The target was the ribonuclease VapC from Janthinobacterium, and the binder was an antibody Fv.

Target sequence: MGAYLVDTDVIVAARKGSAAPAGVVAFFEQIAPEDRYVPVQVIAELRAGIQPSWRREAALDALALEGWLEAVLAEYAPRLLEFDLDCALVCARLQGRGTMLSVDRQIAAMGIAYGLTVVSGRLDSFAAQGLRLENPFK

Starting Fv: VH: QVQLVQSGAEVKKPGASVKVSCKASGYFFTSHAIHWVRQAPGQGLEWMGYINPKNGETKYNEKFRGKATMTSDTSASTAYMELSSLRSDDTAVYYCARSLLNESGLAYWGQGTTVTVSS VL: DIVMTQSPSTLSASVGDRVTITCKASQDVWFDVAWYQQKPGKAPKLLISDTFFLPSGVPSRFSGSGSGTEFTLTISSLQPDDFATYFCQQADEDPITFGQGTKLEIK

Folding the sequences together gives this model.
């Protein structure tokens, strides 16, 4: 039974706990925390995404989103994965010449390099030979 | 039980002003912004802006800058929107609305206040 | 301003059908999209917040999906009460903007 590399949309959907989409709830109930990994690129997306909400509402709303991101960081601290040399070499094989390096190709390469199943609602974005994919939104 | 209750319909002549009220109940009034949204007859929804009752901070859609003035009275748990220099194209239903914390949507809406501008 | 473009403008369907309404944003709005139902003479009713989330009291036949620039609202089994106009909305950047609406007509 393998471990998982979790994409941004799954973490965002899970923010509402039991009110999240049923397949997302089931994923987090069935897969142990120690089997769930997060690429650092997802953390960047989460940080960038909550900043507009921070400015629009009262200060209490902004603190709640900041607290949520801190909880995500604390939960995943020992399982945050970096894009290292091994990931870069895998990514080069996937992209070939003449294409721009994308964040999605980086995450797919990390899934292959670390031997992880990528879990996301955006399976087409991660399609690559030798990579397992799961969509919990279905 | 969160409720937003708006003042009644208004009929005005061009050049007049109108002040619409939105009385909030069922929550701490200063904990959430009050948004204003208009809907002209047969048209879609337009966001006009918000007021944060905690500090009086406002943000306006540029389209309504100078037309709308948003205020609040914390002691009465009431938000207000005043429209000045009314024209016939200001005829619309005006809604107040409140979000849930940390969400993109407006979960609670007033019943709407119809403002009709005719000569 | 971010433009939210809905399709289709009008949709006819029968009770029990699966219905999908789409909304495209003119730029990336992350997951900051909501969906509303509005019946004549009534205030809008929130159906979906933050792309995926159903507020309490919203029937489970409604669901949302999407990210970035493309979003969908799905009604899995259409009921007679679902005759209404539907709006999407982005809240990523001020001013908050709404789609032009989709009128759902029951055959």
């Amino acid at each position: 039974m393998g471990a998982y590399l979790v994409d941004t949309d799954v973490i965002v959907a899970a923010r509402k706990g039991s009110a999240a989409p049923a397949g997302v709830v089931a994923f987090f109930e069935q897969i142990a925390p120690e089997d769930r990994y997060v690429p650092v690129q997802v953390i960047a997306e989460l940080r960038a995404g909550i900043q507009p909400s921070w400015r629009r509402e009262a200060a209490l709303d902004a603190l709640a989103l900041e607290g949520w991101l801190e909880a995500v960081l604390a939960e995943y601290a020992p399982r945050l994965l970096e894009f290292d040399l091994d990931c870069a070499l895998v990514c080069a094989r996937l992209q070939g010449r003449g294409t721009m390096l994308s964040v999605d190709r980086q995450i797919a390469a990390m899934g292959i390099a670390y031997g992880l199943t990528v879990v996301s609602g955006r399976l087409d974005s991660f399609a690559a030979q030798g990579l397992r994919l799961e969509n919990p939104f279905k | 039980q969160v409720q937003l209750v708006q003042s009644g319909a208004e009929v005005k002549k061009p050049g007049a002003s109108v002040k619409v009220s939105c009385k909030a109940s069922g929550y701490f009034f200063t904990s959430h912004a009050i948004h204003w949204v208009r809907q002209a007859p047969g048209q879609g929804l337009e966001w006009m802006g918000y007021i944060n009752p905690k500090n009086g901070e406002t943000k306006y859609n540029e389209k309504f800058r100078g037309k709308a003035t948003m205020t609040s009275d914390t002691s009465a748990s009431t938000a207000y929107m005043e429209l000045s220099s009314l024209r016939s194209d200001d005829t619309a239903v005006y809604y107040c609305a409140r979000s849930l914390l940390n969400e993109s949507g407006l979960a609670y809406w007033g019943q709407g206040t119809t403002v009709t501008v005719s000569s | 301003d971010i433009v939210m473009t809905q399709s289709p403008s009008t949709l006819s369907a029968s009770v029990g059908d699966r219905v999908t309404i789409t909304c495209k944003a003119s730029q990336d709005v992350w997951f900051d999209v909501a969906w509303y139902q509005q019946k004549p003479g009534k205030a809008p009713k929130l159906l979906i917040s933050d792309t995926f989330f159903l507020p309490s009291g919203v029937p489970s036949r409604f669901s949302g999906s999407g990210s970035g620039t493309e979003f969908t609202l799905t009604i899995s089994s259409l009921q007679p009460d679902d005759f209404a106009t539907y709006f999407c909305q982005q809240a990523d950047e001020d001013p908050i903007t709404f789609g032009q609406g989709t009128k759902l007509e029951i055959k």

The site was largely helical, comprising target residues between Thr8 and Lys16, Glu45 and Pro52, and Leu60 and Ala64. Loops contributed Ala19 to Pro21, Arg56 to Ala58, Arg122 and Phe137. All structures and binding outcomes described here came from computation, not experiment. Residues were numbered sequentially along each chain, and each candidate was made from and compared with the reference, the best design at that point.

The first candidate carried methionine in place of heavy-chain Asn102 and leucine in place of light-chain Phe52, and was predicted to be strongly deleterious. The asparagine had lain against target Asp61 and Leu65, its backbone hydrogen bonding to Arg15, while the phenylalanine had covered target Ala13, Pro21 and Phe137. The candidate could not be placed reliably, and neither mutation could be singled out.

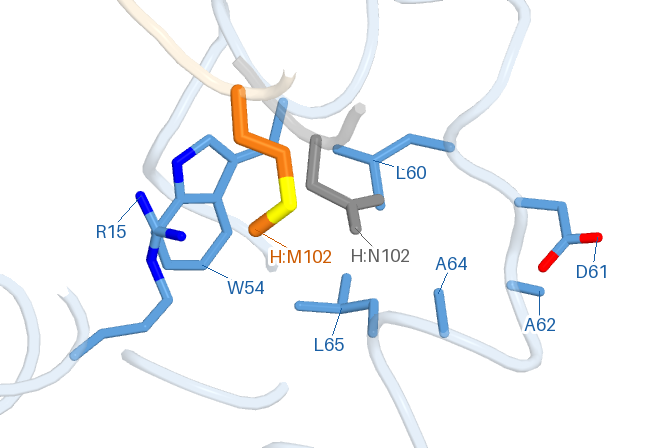
Methionine (orange) in place of heavy-chain Asn102 (gray), with target residues including Arg15, Asp61 and Leu65 in blue. The close-ups each come from a single predicted structure, whose polar contacts are dashed; the text goes by what most predictions agree on, which may be fewer bonds.

Glutamine in place of heavy-chain Tyr50, with threonine in place of light-chain Trp30, was expected to reduce affinity greatly. The tyrosine had rested on target Arg56, and the tryptophan on target Val12, Leu46 and Gly49. No dependable complex was obtained, but smaller polar side chains probably could not replace that aromatic packing.

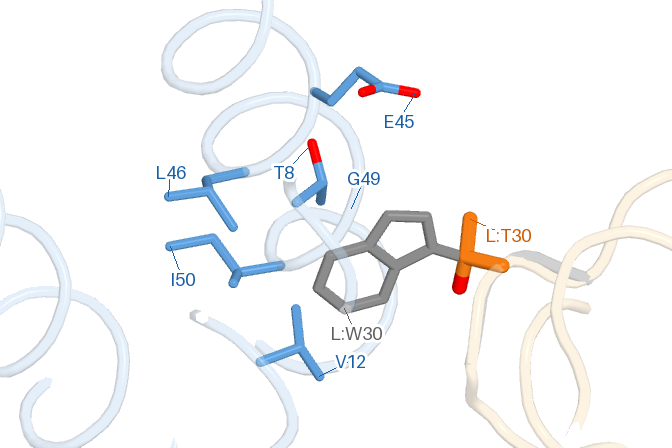
Threonine in place of light-chain Trp30, overlaid on the reference pose, with target Val12, Leu46 and Gly49.

Serine in place of heavy-chain Asn52 was predicted to be neutral. The asparagine had only grazed target Ala58, and serine made no persistent contact, so there was apparently little to lose. The starting design remained the reference.

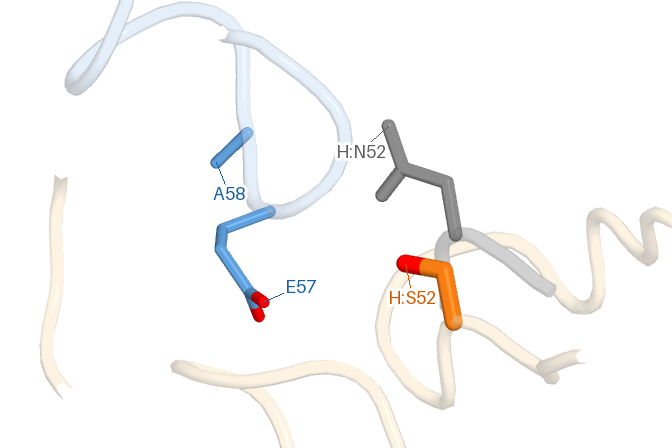
Serine in place of heavy-chain Asn52, with target Glu57 and Ala58.

A candidate with phenylalanine in place of heavy-chain Asn102 and aspartate in place of light-chain Ala91 was expected to reduce affinity. The original residues had hydrogen bonded through their backbones to target Arg15 and Arg56, respectively. Added bulk or charge may have disturbed these close approaches, although the modelled placement was too uncertain to tell.

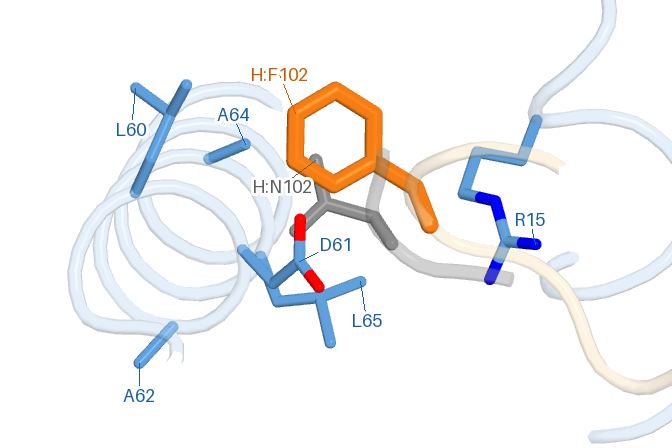
Phenylalanine in place of heavy-chain Asn102, with target Arg15, Asp61 and Leu65.

Arginine in place of heavy-chain Ser99 was expected to enhance affinity greatly. Whereas serine had scarcely reached target Glu57, the long, positively charged arginine formed salt bridges with both Glu57 and Asp61 and lay against Trp54. Heavy-chain Tyr50 moved from target Arg56 to Glu57, and heavy-chain Asn102 lost its packing against target Asp61 and Leu65. Pairing with the acidic patch appeared to outweigh those losses, and this candidate became the reference.

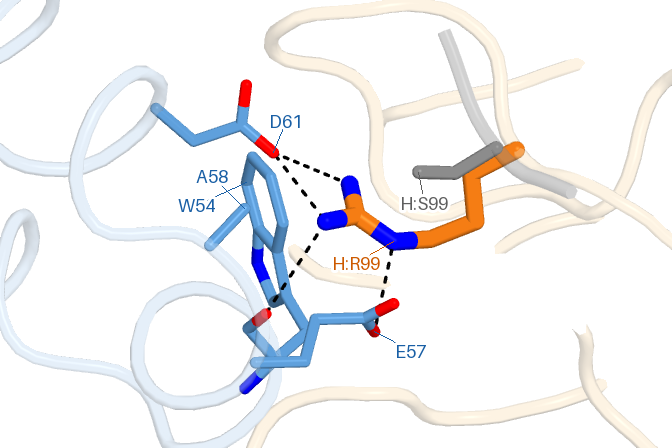
Arginine in place of heavy-chain Ser99, with target Trp54, Glu57 and Asp61.

In the light chain, tryptophan in place of Asp92 and alanine in place of Asp94 were together predicted to be neutral. Both aspartates had made backbone hydrogen bonds to target Ser53. The tryptophan instead settled against target Gly49, while the alanine only brushed Trp54. New packing may have offset the lost bonds, and the pair was not retained.

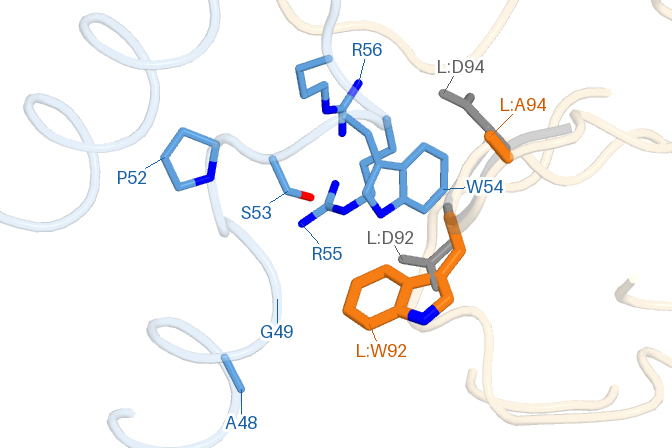
Tryptophan and alanine in place of light-chain Asp92 and Asp94, with target Gly49, Ser53 and Trp54.

With lysine in place of light-chain Asp32, affinity was expected to stay about the same. The aspartate had contacted target Pro52 and Trp54, hydrogen bonding to the latter, whereas lysine made only marginal contact with Gly49. The contacts did not explain why this loss was tolerated. The reference kept its aspartate.

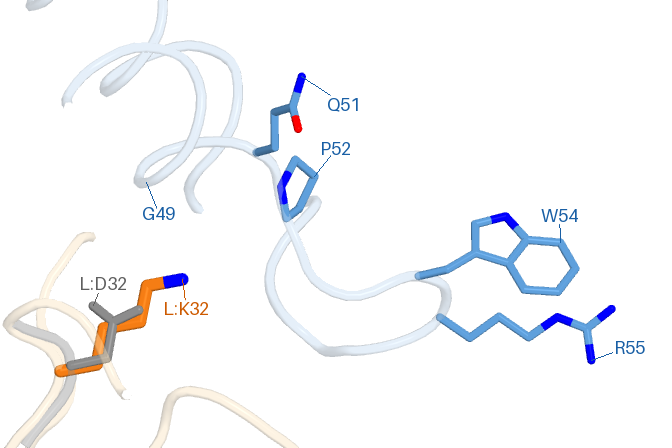
Lysine in place of light-chain Asp32, with target Gly49, Pro52 and Trp54.

Tryptophan in place of light-chain Asp92, now paired with arginine in place of light-chain Ile96, was predicted to be beneficial. The tryptophan exchanged the hydrogen bonds to target Ser53 for packing against Gly49 and Pro52. The isoleucine had made no lasting contact, but arginine reached target Glu57 and formed a salt bridge. The earlier neutral candidate containing this tryptophan suggested that the added positive charge mattered, although neither mutation was tested alone. Both entered the reference.

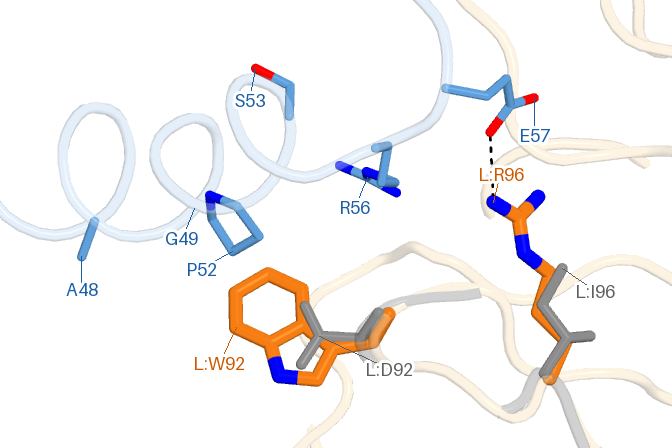
Tryptophan and arginine in place of light-chain Asp92 and Ile96, with target Gly49, Pro52 and Glu57.

Tryptophan in place of heavy-chain Ala33, combined with alanine in place of light-chain Trp30, was predicted to be strongly deleterious. Light-chain Trp30 had spanned target Val12, Leu46 and Gly49 and hydrogen bonded to the backbone of Glu45, while alanine kept only a faint contact with Gly49. The new heavy-chain tryptophan still lay against target Glu57 and added a bond to its backbone, but heavy-chain Asn52 lost such a bond. Light-chain Asp94 gained a salt bridge with target Arg56. These gains seemingly could not make up for the missing light-chain ring.

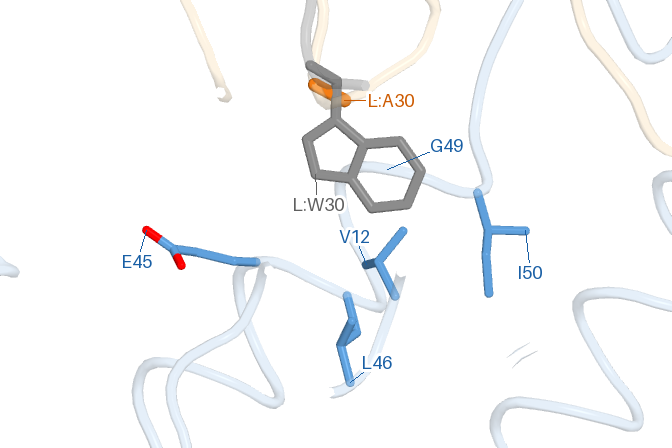
Alanine in place of light-chain Trp30, with target Val12, Glu45, Leu46 and Gly49.

Histidine in place of heavy-chain Arg99 was expected to reduce affinity. The salt bridges with target Glu57 and Asp61 gave way to a hydrogen bond with Glu57 alone. Histidine is shorter and mostly uncharged at neutral pH, which suggested that this position needed reach and charge as well as polarity.

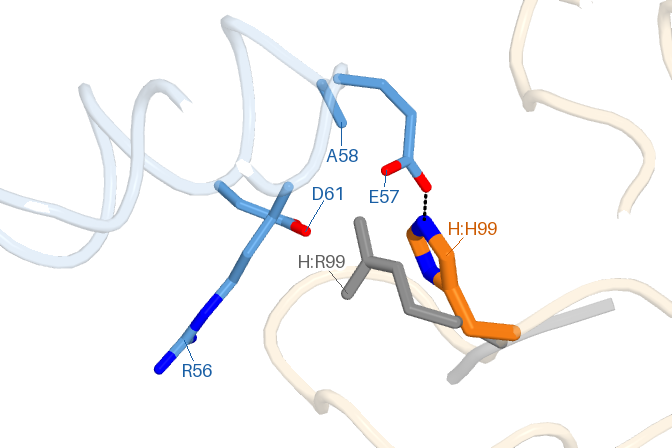
Histidine in place of heavy-chain Arg99, with target Glu57 and Asp61.

Another light-chain candidate had leucine in place of Trp30 and tyrosine in place of Phe52, and a large reduction in affinity was expected. In the reference, the phenylalanine sat among target Asp9, Val12, Ala13, Pro21 and Phe137. A hydroxyl may have fitted this mostly nonpolar surface poorly, and leucine lacked the tryptophan's broad ring and its hydrogen-bond donor for target Glu45. Without a trustworthy model of the complex, both explanations stayed tentative.

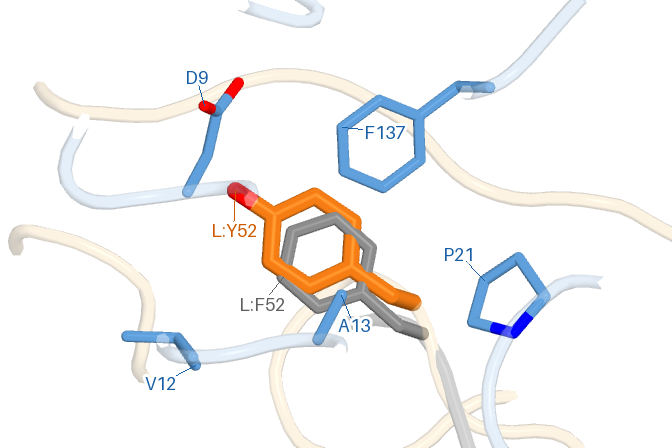
Tyrosine in place of light-chain Phe52, with target Ala13, Pro21 and Phe137.

Tyrosine in place of heavy-chain Leu101 and histidine in place of light-chain Phe31 were jointly predicted to be highly deleterious. Like the leucine, tyrosine only skimmed target Lys16 and Asp61, adding slight contacts with Leu60 and Ala64. Histidine preserved the phenylalanine's contacts with target Asp9 and Val12 but lost Thr8. Elsewhere, light-chain Phe53 left target Arg15, and heavy-chain Asn102 gained target Leu65. A smaller, more polar ring beside Val12 was a plausible cause, though the tyrosine could not be excluded.

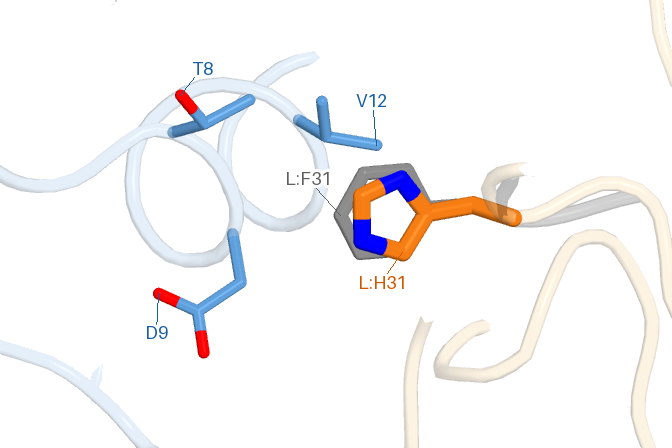
Histidine in place of light-chain Phe31, with target Thr8, Asp9 and Val12.

On its own, serine in place of light-chain Trp30 was predicted to be deleterious. Packing against target Val12 and Leu46 disappeared along with the bond to the Glu45 backbone, leaving a glancing contact with Gly49. This mutation isolated the tryptophan's contribution, which probably came from a ring large enough to bridge two helices.

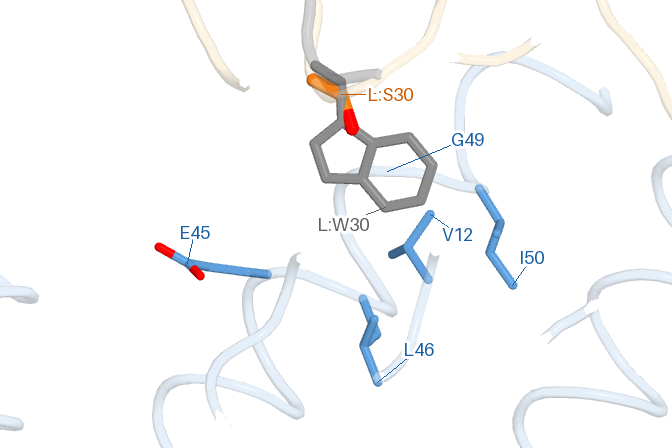
Serine in place of light-chain Trp30, with target Val12, Glu45, Leu46 and Gly49.

Proline in place of heavy-chain Leu101, with alanine in place of light-chain Pro55, was expected to enhance affinity. The new proline touched target Lys16 and Asp61 as lightly as leucine had, and light-chain position 55 made no stable contact before or after. The contacts therefore offered no explanation, although altered loop flexibility was possible. Both mutations were carried into the reference.

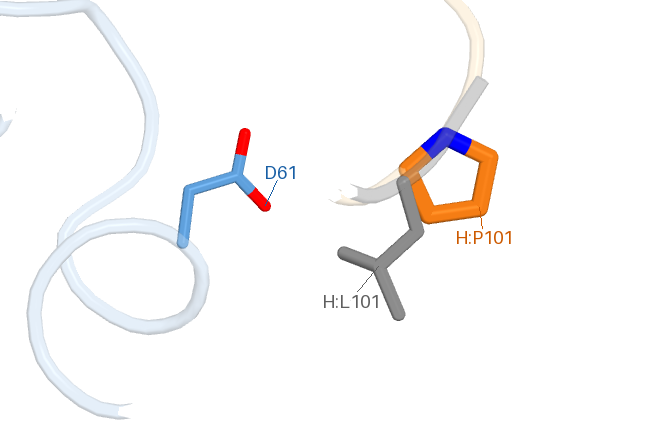
Proline in place of heavy-chain Leu101, with target Asp61.

Serine in place of heavy-chain Arg99, together with methionine in place of light-chain Phe53, was expected to reduce affinity sharply. Serine offered a hydrogen bond to target Glu57 instead of salt bridges with Glu57 and Asp61. Methionine held on to target Ala13 and Lys16 but lost Arg15. The Fv also shifted, and heavy-chain His35 came to rest against target Glu57. Loss of the positive charge probably contributed, in line with the other variants at position 99.

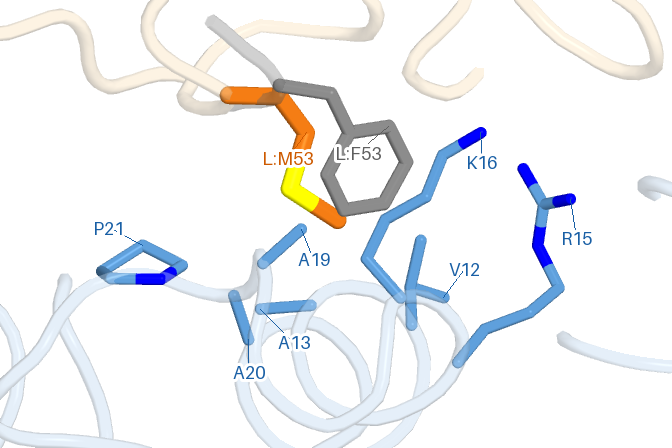
Methionine in place of light-chain Phe53, with target Ala13, Arg15 and Lys16.

The best design overall carried arginine in place of Ser99 and proline in place of Leu101 in the heavy chain, with alanine in place of Pro55, tryptophan in place of Asp92 and arginine in place of Ile96 in the light chain. Its interface was modelled with confidence, and the mutations together were expected to enhance affinity greatly over the start.

Final Fv: VH: QVQLVQSGAEVKKPGASVKVSCKASGYFFTSHAIHWVRQAPGQGLEWMGYINPKNGETKYNEKFRGKATMTSDTSASTAYMELSSLRSDDTAVYYCARRLPNESGLAYWGQGTTVTVSS VL: DIVMTQSPSTLSASVGDRVTITCKASQDVWFDVAWYQQKPGKAPKLLISDTFFLASGVPSRFSGSGSGTEFTLTISSLQPDDFATYFCQQAWEDPRTFGQGTKLEIK

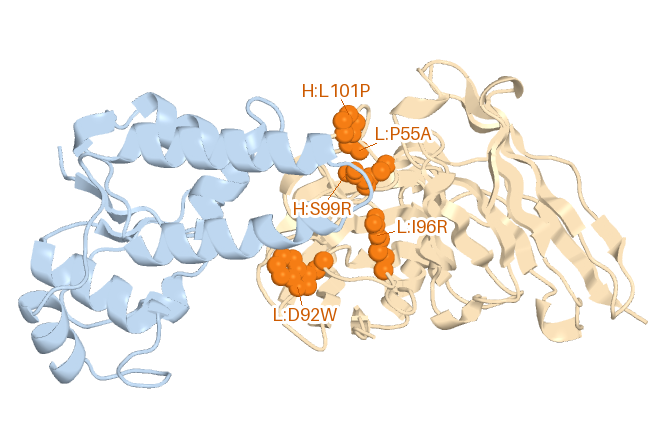
The final complex, with the target in pale blue, the Fv in pale orange and side chains differing from the start as orange spheres.

Overall, the predictions favored long, positively charged side chains facing target Glu57 and Asp61, most clearly heavy-chain Arg99 and probably also light-chain Arg96 at Glu57. On the helical surface they favored aromatic rings, with the firmest evidence for light-chain Trp30 over target Val12, Leu46 and Gly49. Light-chain Phe31, Phe52, Phe53 and Trp92 extended this packing, although each was varied only alongside another mutation. Acidic side chains met the target's basic ones, with light-chain Asp50 at Arg15, heavy-chain Glu103 at Lys16 and light-chain Asp32 at Arg56, though Asp32 had tolerated lysine in an earlier reference. The predictions disfavored a smaller residue at light-chain position 30 and a short or uncharged one at heavy-chain position 99. Less certainly, they argued against replacing those three phenylalanines or placing a bulky nonpolar residue at heavy-chain position 102.